Mutations at the interface between a nanobody and a Salinibacter PIN domain protein

The surface covered by the nanobody consisted of a largely nonpolar patch, formed by strands and the end of a helix, bordered by polar loops and the N-terminal tail. It belonged to the target, a PIN domain-containing protein from Salinibacter. All structures and outcomes here were computed predictions for that interface, and none was measured.

Target sequence: MSTGSDTYVLDTNVFVGYVRDTSYSRHIDQQHAPLERNNIALVSAVTKGELHSLAYQFDWGTRKKEELQYKLDSVSVVPLQSGDLIGHYAEIDAYSQNALPGREMDESDRNMGKNDVWIAATASVVGATLITTDDDFDHLDGEFLNRIYVDPDAEYDL

Starting binder: QVQLQESGGGLVQAGGSLRLSCAAAGRTSSIASMGWFRQAPGKEREFVGTMFPSVGFTYYADSVKGRFIISRDNAKNTVYLQMNSLKPEDTAVYYCAALVSVGRGPKREYYWGQGTQVTVSS

Backbone model:
Amino acid sequence: MSTGSDTYVLDTNVFVGYVRDTSYSRHIDQQHAPLERNNIALVSAVTKGELHSLAYQFDWGTRKKEELQYKLDSVSVVPLQSGDLIGHYAEIDAYSQNALPGREMDESDRNMGKNDVWIAATASVVGATLITTDDDFDHLDGEFLNRIYVDPDAEYDL
Amino acid sequence: QVQLQESGGGLVQAGGSLRLSCAAAGRTSSIASMGWFRQAPGKEREFVGTMFPSVGFTYYADSVKGRFIISRDNAKNTVYLQMNSLKPEDTAVYYCAALVSVGRGPKREYYWGQGTQVTVSS
Repeated sequence: MSTGSDTYVLDTNVFVGYVRDTSYSRHIDQQHAPLERNNIALVSAVTKGELHSLAYQFDWGTRKKEELQYKLDSVSVVPLQSGDLIGHYAEIDAYSQNALPGREMDESDRNMGKNDVWIAATASVVGATLITTDDDFDHLDGEFLNRIYVDPDAEYDL
Repeated sequence: QVQLQESGGGLVQAGGSLRLSCAAAGRTSSIASMGWFRQAPGKEREFVGTMFPSVGFTYYADSVKGRFIISRDNAKNTVYLQMNSLKPEDTAVYYCAALVSVGRGPKREYYWGQGTQVTVSS
């Protein structure tokens, strides 16, 4: 009867929430437990790059960089080199701009950030649920991926 | 719609090695991931590791990292579990599992093999 493991892709802000031990990351753990040993927690290689960039931008000291590395060791990083992944990227980006034949949206074009398209493509190609604090993925939900939106500014009863 | 057949189980001494195979048949283009779970007597089923064929990426549970290796053949319909440095606590029924796309959208369901027994004696 078991449904097996749940697979999650964490976007950059969700991962930042874990590094900073935020209320919304605690809420994600309570509701979904993506890091539990029978679940699979993934990040895109672009997320790894963004996290290291943020460490420079925020001038993080040694302790925070070590915490970042410890958290990165607790997830797996999905590389960008697959033809299937590139295909999903192309379809998601074209769909978002109303340029994918036969799959037009009934809303205006969405100019997604390039890294967000890679993150969405990663979730789509591996069959993972995307956990995100960003509504820029709303048009993809139920179409290319399933997503869990978490409001980073909400008050959570932990 | 997808059928999975494990093979390669058996009895092995602690410290030894064993290689399991899982052959997939049917609508194999629908497989998003293919991998292994195990269930020891009296315990809940435990994730071992999986491979995502579309990205050539493999993910392992902490308990087996560095000892178990998942690979696939060039036909991409068979996944292997190479188990090295086996311990008595690795004794379990090992199940092949595939996460398979259902319909056009993002819905996925697991399909399971029947299991193969691995027994590690001290």

At the start, the binder's CDR2 lay across target Ile40, Leu42, Val78 and Val126. CDR3 reached the target segment from Gly142 to Asn146, while binder framework residues Phe37 and Trp112 met the tail. Each trial was built on the best design so far, the incumbent, and compared with it.

Trial 1. Leu99Pro with Tyr110Arg seemed, in the prediction, to hurt binding badly. In CDR3, Leu99 had grazed target Val126 and Gly127, while Tyr110 had rested on target Gly4 and Ser5 and hydrogen-bonded to the Ser5 backbone. The variant could not be placed reliably, so its contacts were unknown. Proline may have distorted the base of the loop, or arginine may have suited the tail poorly. Neither was kept.

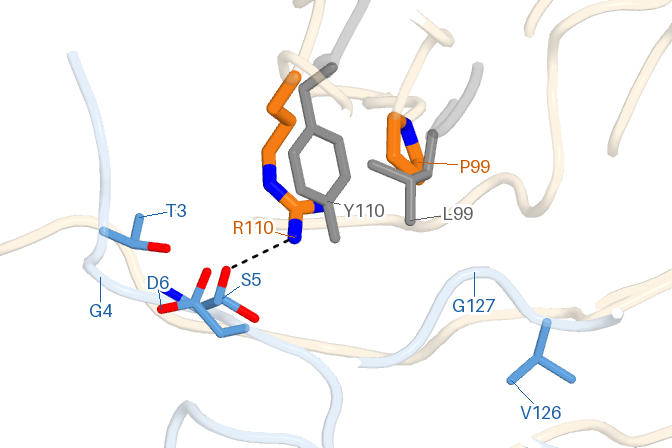
Leu99Pro and Tyr110Arg near target Gly4, Ser5, Val126 and Gly127, with old side chains in gray, new ones in orange and target residues in blue. In every panel, a dashed line is a polar contact in that particular model; a bond that most other predictions lack is treated as absent in the text.

Trial 2. In this binder, Thr50Ser with Phe52Tyr greatly reduced predicted binding. In CDR2, Phe52 had sat against target Thr7, Ile40 and Val126, and Thr50 had just reached Ile40. No dependable binding arrangement emerged afterward. Burying a tyrosine hydroxyl in this mostly nonpolar site was a plausible cost, although the serine could have contributed. The starting design remained the incumbent.

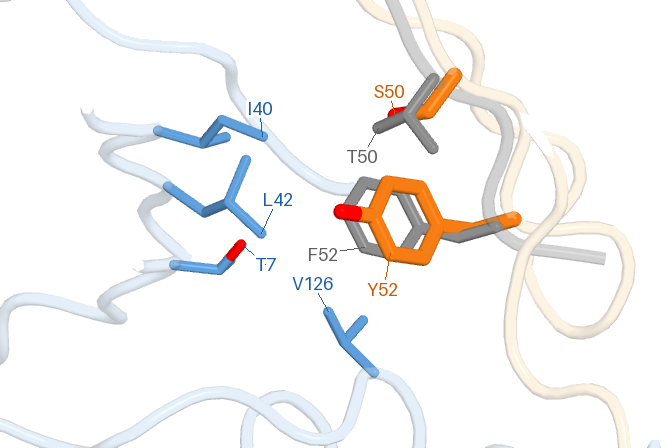
Thr50Ser and Phe52Tyr beside target Thr7, Ile40, Leu42 and Val126.

Trial 3. Edited by Phe57Leu, the binder was predicted to bind more strongly. The CDR2 ring had contacted target Leu42 and Ser76, whereas leucine retained only Ser76. Binder Phe47 gained contact with target Ser5, and binder Ser54 lost its hydrogen bond to target Asp84. A smaller nonpolar side chain may have let the loop settle more easily, but the contacts gave no clear explanation. Phe57Leu was carried forward.

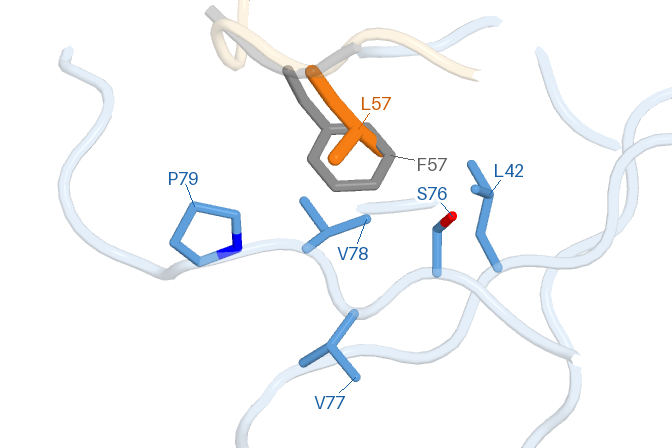
Phe57Leu beside target Leu42 and Ser76 through Pro79.

Trial 4. With Pro106Arg and Arg108Gln present, the binder's modelled hold loosened. In CDR3, Pro106 had lain along target Gly142 through Asn146, with a backbone hydrogen bond to Asn146. Arginine kept the Gly142 contact and formed a salt bridge with target Glu143, but lost the rest and approached the like charge of target Arg103. At binder position 108, glutamine moved a hydrogen bond from the backbone of target Ser124 to that of Gly127. Losing proline's close fit was a likely but unisolated cause, and both mutations were dropped.

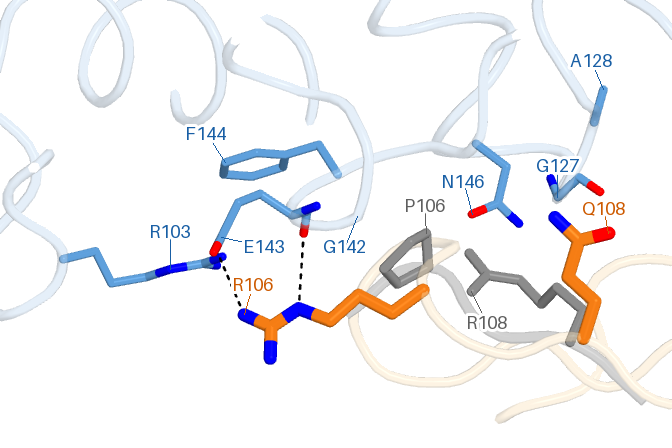
Pro106Arg and Arg108Gln among target Arg103, Gly127, Gly142, Glu143 and Asn146.

Trial 5. What Ser54Ala did to computed binding was leave it about as it was. Alanine preserved this CDR2 position's backbone hydrogen bond to target Ser82 and its contact with Asp84, while the hydrogen bond to the backbone of target Val125 disappeared. The hydroxyl therefore appeared dispensable, perhaps because its bond only repaid the cost of removing it from water. The incumbent stood.

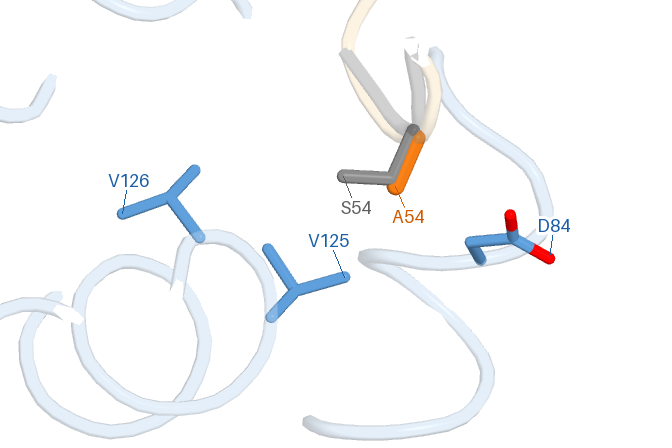
Ser54Ala beside target Asp84, Val125 and Val126.

Trial 6. Ala32Val with Gly105Tyr seemed not to matter for predicted binding. In CDR1, valine turned a marginal contact with target Val126 into a firm one. In CDR3, Gly105 had skimmed target Glu143, and tyrosine now leaned on Phe144. Binder Tyr59 gained target Leu42, while binder Phe47 lost target Ser5. The added packing brought no net benefit, and neither mutation was retained.

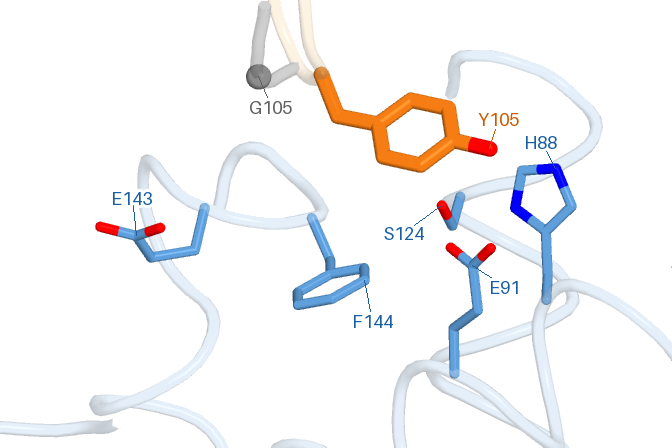
Gly105Tyr near target His88, Glu91, Ser124, Glu143 and Phe144.

Trial 7. In this binder, Phe52Leu with Leu57Gly sharply reduced modelled binding. Binder Leu52 kept target Val126 and reached Leu42, but gave up Thr7 and Ile40. Binder Gly57 made no lasting contact where leucine had met target Ser76. Binder Ser54 also left target Asp84, and a new salt bridge from binder Glu46 to target Arg37 did not compensate. Together the mutations probably stripped too much nonpolar surface from CDR2, and glycine may have slackened the loop. Both were discarded.

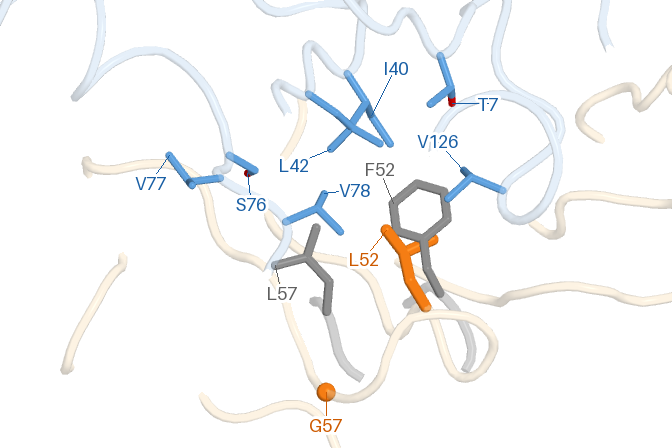
Phe52Leu and Leu57Gly near target Thr7, Ile40, Leu42, Ser76 and Val126.

Trial 8. Edited by Tyr59Leu and Arg104Gln, the binder was expected to bind about as strongly. In CDR2, leucine kept tyrosine's contact with target Ser76 but not Ile40. In CDR3, glutamine removed a positive charge near target Arg103 and found no stable partner. Binder Phe47, Phe52 and Leu57 lost target Ser5, Ile40 and Ser76, respectively. Reduced repulsion may have offset reduced packing, or neither mattered much. The incumbent was unchanged.

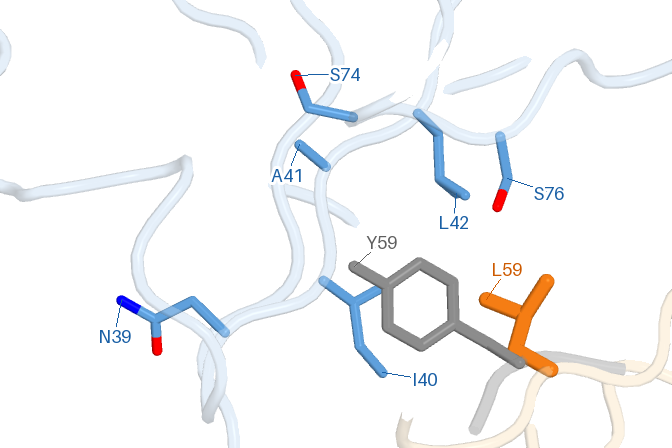
Tyr59Leu near target Ile40, Leu42 and Ser76.

Trial 9. With Tyr110Ser present, the predicted grip on the target held roughly steady. The CDR3 tyrosine had covered target Gly4 and hydrogen-bonded to Ser5, whereas serine only brushed target Met1 through Thr3. Among other shifts, binder Trp112 moved from target Gly4 to Thr3, and binder Phe37 lost Gly4. The tail seemed able to rearrange, which suggested that losing the tyrosine did not by itself explain trial 1. Serine was not adopted.

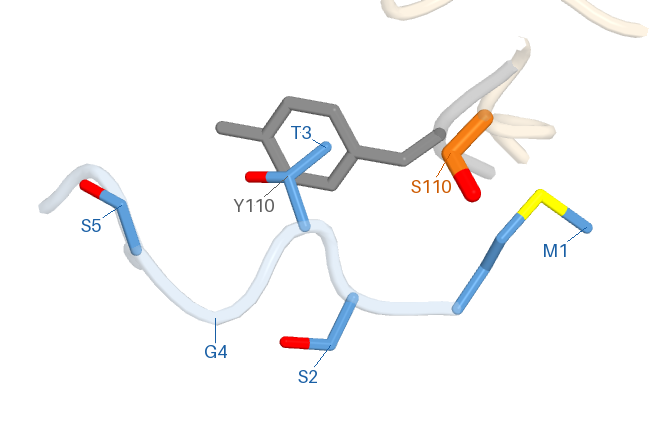
Tyr110Ser beside target Met1 through Ser5.

Trial 10. What Gly105Arg did to computed binding was weaken it. Where glycine had hardly met target Glu143, arginine formed a salt bridge, but it also pressed against target Arg103. Several other contacts shifted, including the loss of binder Pro106's packing against target Asn146. Since tyrosine had been tolerated here in trial 6, charge repulsion seemed a likelier cause than bulk. The incumbent kept its glycine.

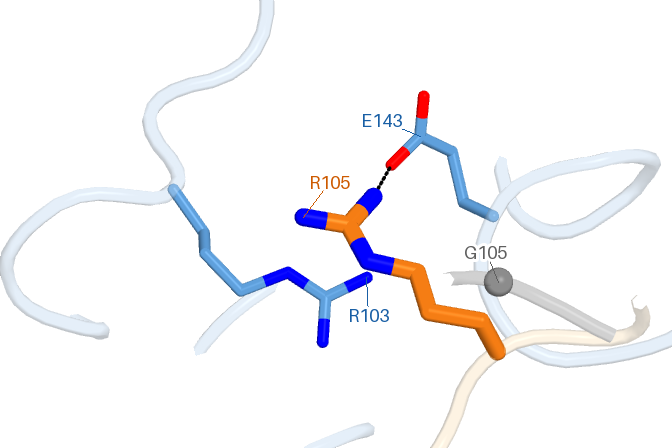
Gly105Arg with target Arg103 and Glu143.

Trial 11. Ser54Ala with Tyr59Ile seemed, by prediction, to help binding. Binder Ala54 again kept target Ser82 and Asp84 while losing the Val125 hydrogen bond. Binder Ile59 retained target Ser76 and released Ile40, and binder Phe47 and Leu57 lost their packing on target Ser5 and Ser76, respectively. Because Ser54Ala alone had been neutral, the gain pointed to isoleucine or to the combination. A beta-branched residue may have stabilized the binder's strand, since the contacts showed only losses. Both mutations entered the incumbent.

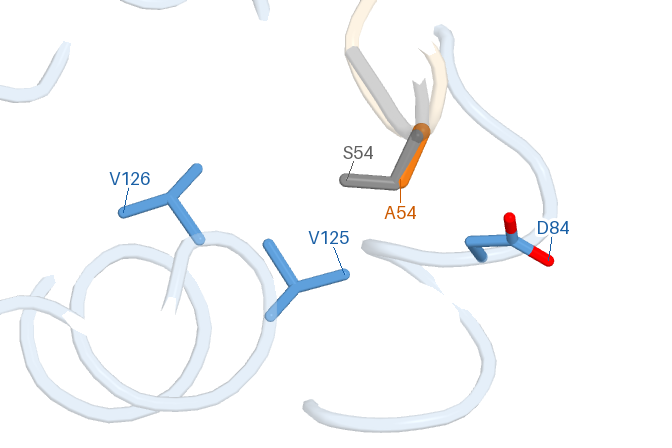
Ser54Ala with target Asp84, Val125 and Val126.

Trial 12. In this binder, Val102Ile did not appreciably alter modelled binding. Neither side chain at this CDR3 position made a persistent contact with the target, so the extra carbon presumably had nothing to rest against. The incumbent stayed in place.

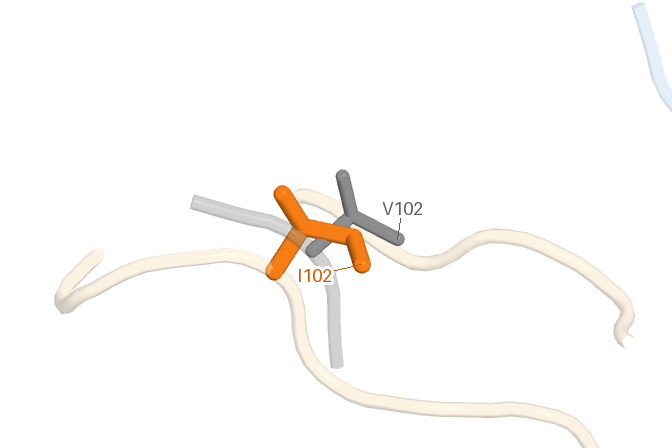
Val102Ile, with no target residue near enough to be drawn.

Trial 13. Edited by Phe52Ser and Leu57Met, the binder was predicted to bind far less strongly. Binder Phe52 had contacted target Thr7 and Val126, while Leu57 had lightly touched target Leu42 and Ser76 through Val78. The variant had no trustworthy placement. A small polar serine would probably leave the ring's nonpolar site unfilled. This agreed with trials 2 and 7, although each Phe52 replacement had come with a second mutation. The pair was rejected.

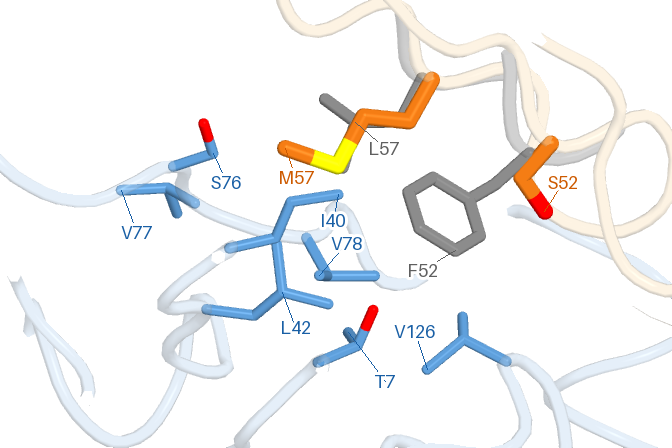
Phe52Ser and Leu57Met, laid onto the earlier design's pose, near target Thr7, Ile40, Leu42, Ser76 and Val126.

Trial 14. With Leu57Ile present, the computed hold stayed about the same. Like leucine, isoleucine only skirted target Leu42, Val77 and Val78, now touching Pro79 in place of Ser76. Binder Ile59 lost its contact with target Ser76. This lightly engaged position appeared to accept either aliphatic shape, and leucine was retained.

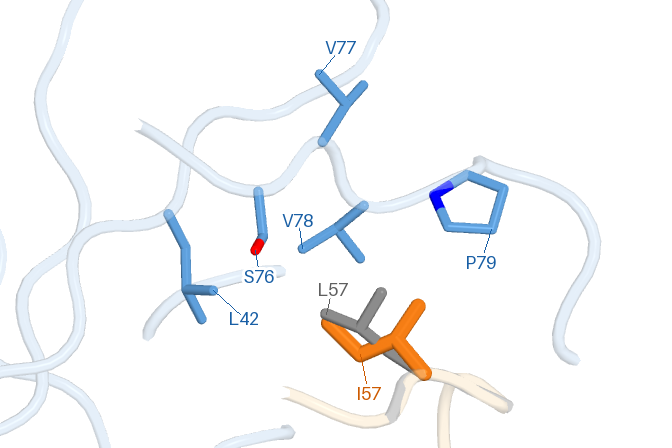
Leu57Ile beside target Leu42 and Ser76 through Pro79.

Trial 15. What Ala32Leu with Val102Ile did to predicted binding was strengthen it. Binder Leu32 settled against target Val126, which alanine had scarcely reached, and binder Pro106 regained its backbone hydrogen bond to target Asn146. Binder Ile102 still had no steady contact and had been neutral alone, so leucine was the probable source of the gain. It may have covered the nonpolar helix end better than the shorter valine in trial 6. Both mutations were carried forward.

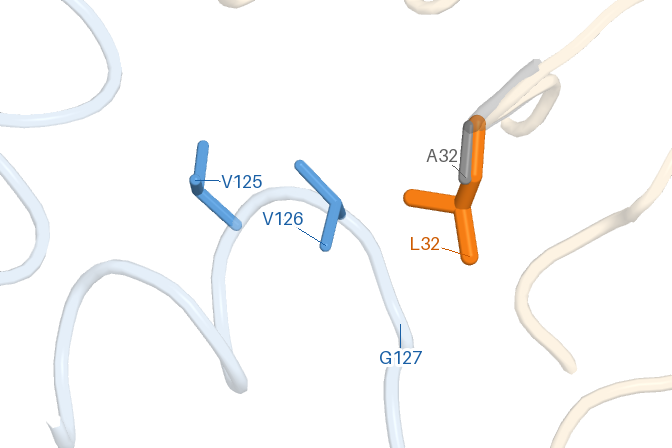
Ala32Leu beside target Val125, Val126 and Gly127.

Trial 16. Val55Asn with Pro106Ser seemed to hurt modelled binding severely. In CDR2, Val55 had contacted target Val78 and Val126, while Pro106 in CDR3 had fitted against target Gly142, Glu143, Leu145 and Asn146. No reliable complex was obtained for the variant. Both mutations put polar groups where nonpolar side chains had packed, and serine also removed proline's backbone restraint, so either could have been responsible. Neither was kept.

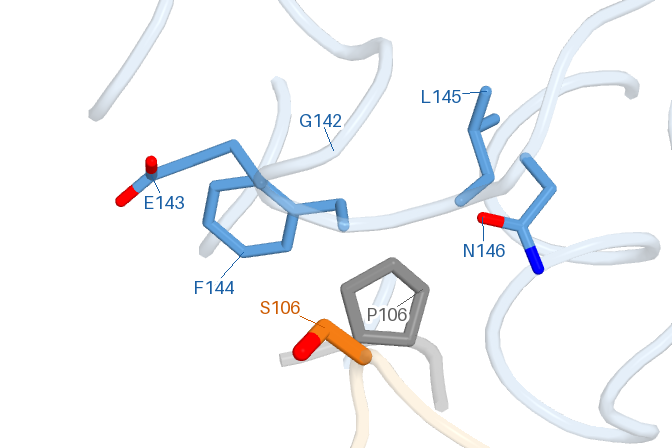
Pro106Ser, laid onto the earlier design's pose, beside target Gly142 through Asn146.

Trial 17. In this binder, Gly105Leu with Arg108Ile left expected binding essentially unaltered. Binder Leu105 made only glancing contacts, including target His88 and Phe144. Binder Ile108 stayed against target Gly127 without arginine's hydrogen bond to the Ser124 backbone. In the binder's framework, Arg45 reached target Met1 and Glu46 formed a salt bridge with target Arg37. The lost hydrogen bond appeared either minor or compensated, and the incumbent stood.

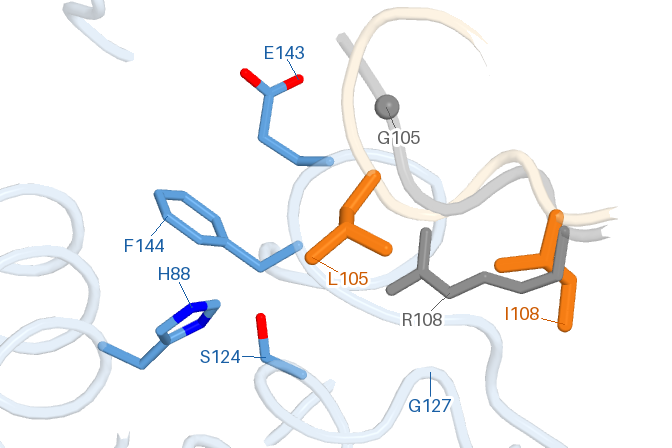
Gly105Leu and Arg108Ile among target His88, Ser124, Gly127, Glu143 and Phe144.

Trial 18. With Leu32Trp and Pro106Arg, predicted target engagement fell below that of the incumbent. Binder Trp32 kept target Val126 and added Gly127, which binder Arg108 lost. Binder Arg106 exchanged proline's broad packing and its bond to target Asn146 for a hydrogen bond to the Gly142 backbone and a salt bridge with Glu143. The resemblance to trial 4 implicated the loss of proline, though crowding by tryptophan could not be excluded. Both were dropped.

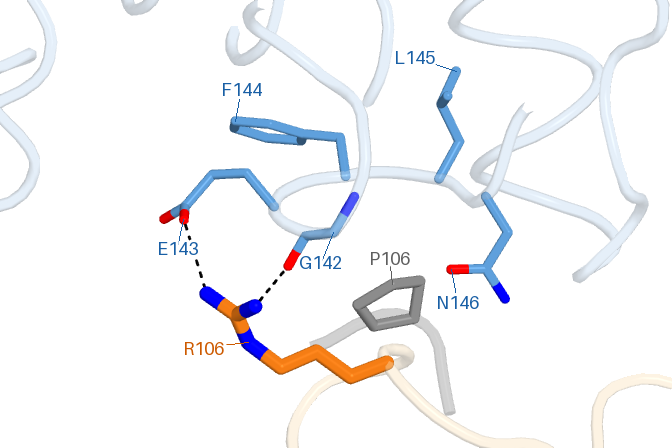
Pro106Arg beside target Gly142 through Asn146.

The best design overall came from trial 15 and carried Ala32Leu, Ser54Ala, Phe57Leu, Tyr59Ile and Val102Ile. It was predicted to bind far better than the start, and its interface was modelled with confidence.

Final binder: QVQLQESGGGLVQAGGSLRLSCAAAGRTSSILSMGWFRQAPGKEREFVGTMFPAVGLTIYADSVKGRFIISRDNAKNTVYLQMNSLKPEDTAVYYCAALVSIGRGPKREYYWGQGTQVTVSS

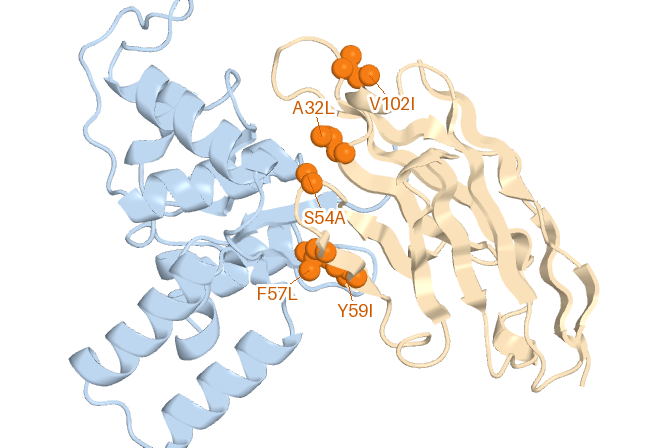
The whole final complex, with the target in pale blue, the binder in pale orange and side chains that differ from the start as orange spheres.

Taken together, the predictions favored nonpolar cover over target Ile40, Val78 and Val126, supplied by binder Leu32, Phe52 and Val55. Beside that core they favored medium aliphatic side chains, with leucine or isoleucine at binder position 57 and isoleucine at 59, the latter accompanied by a small Ala54 whose backbone bonded to target Ser82. In CDR3 they favored keeping Pro106 against the target segment from Gly142 to Asn146. The binder's framework completed the interface, with Phe47 at target Asn38 and Ile40 and with Phe37 and Trp112 on the tail, though these were never varied. Binder positions 102, 104, 108 and 110 each tolerated a substitution.

The predictions disfavored replacing binder Phe52 or Pro106, making position 55 polar, and placing glycine at 57 or proline at 99, although all of that evidence came from paired mutations. They also disfavored arginine at binder position 105 or 106, near target Arg103: every such variant formed a salt bridge with target Glu143 and was still predicted to bind more weakly.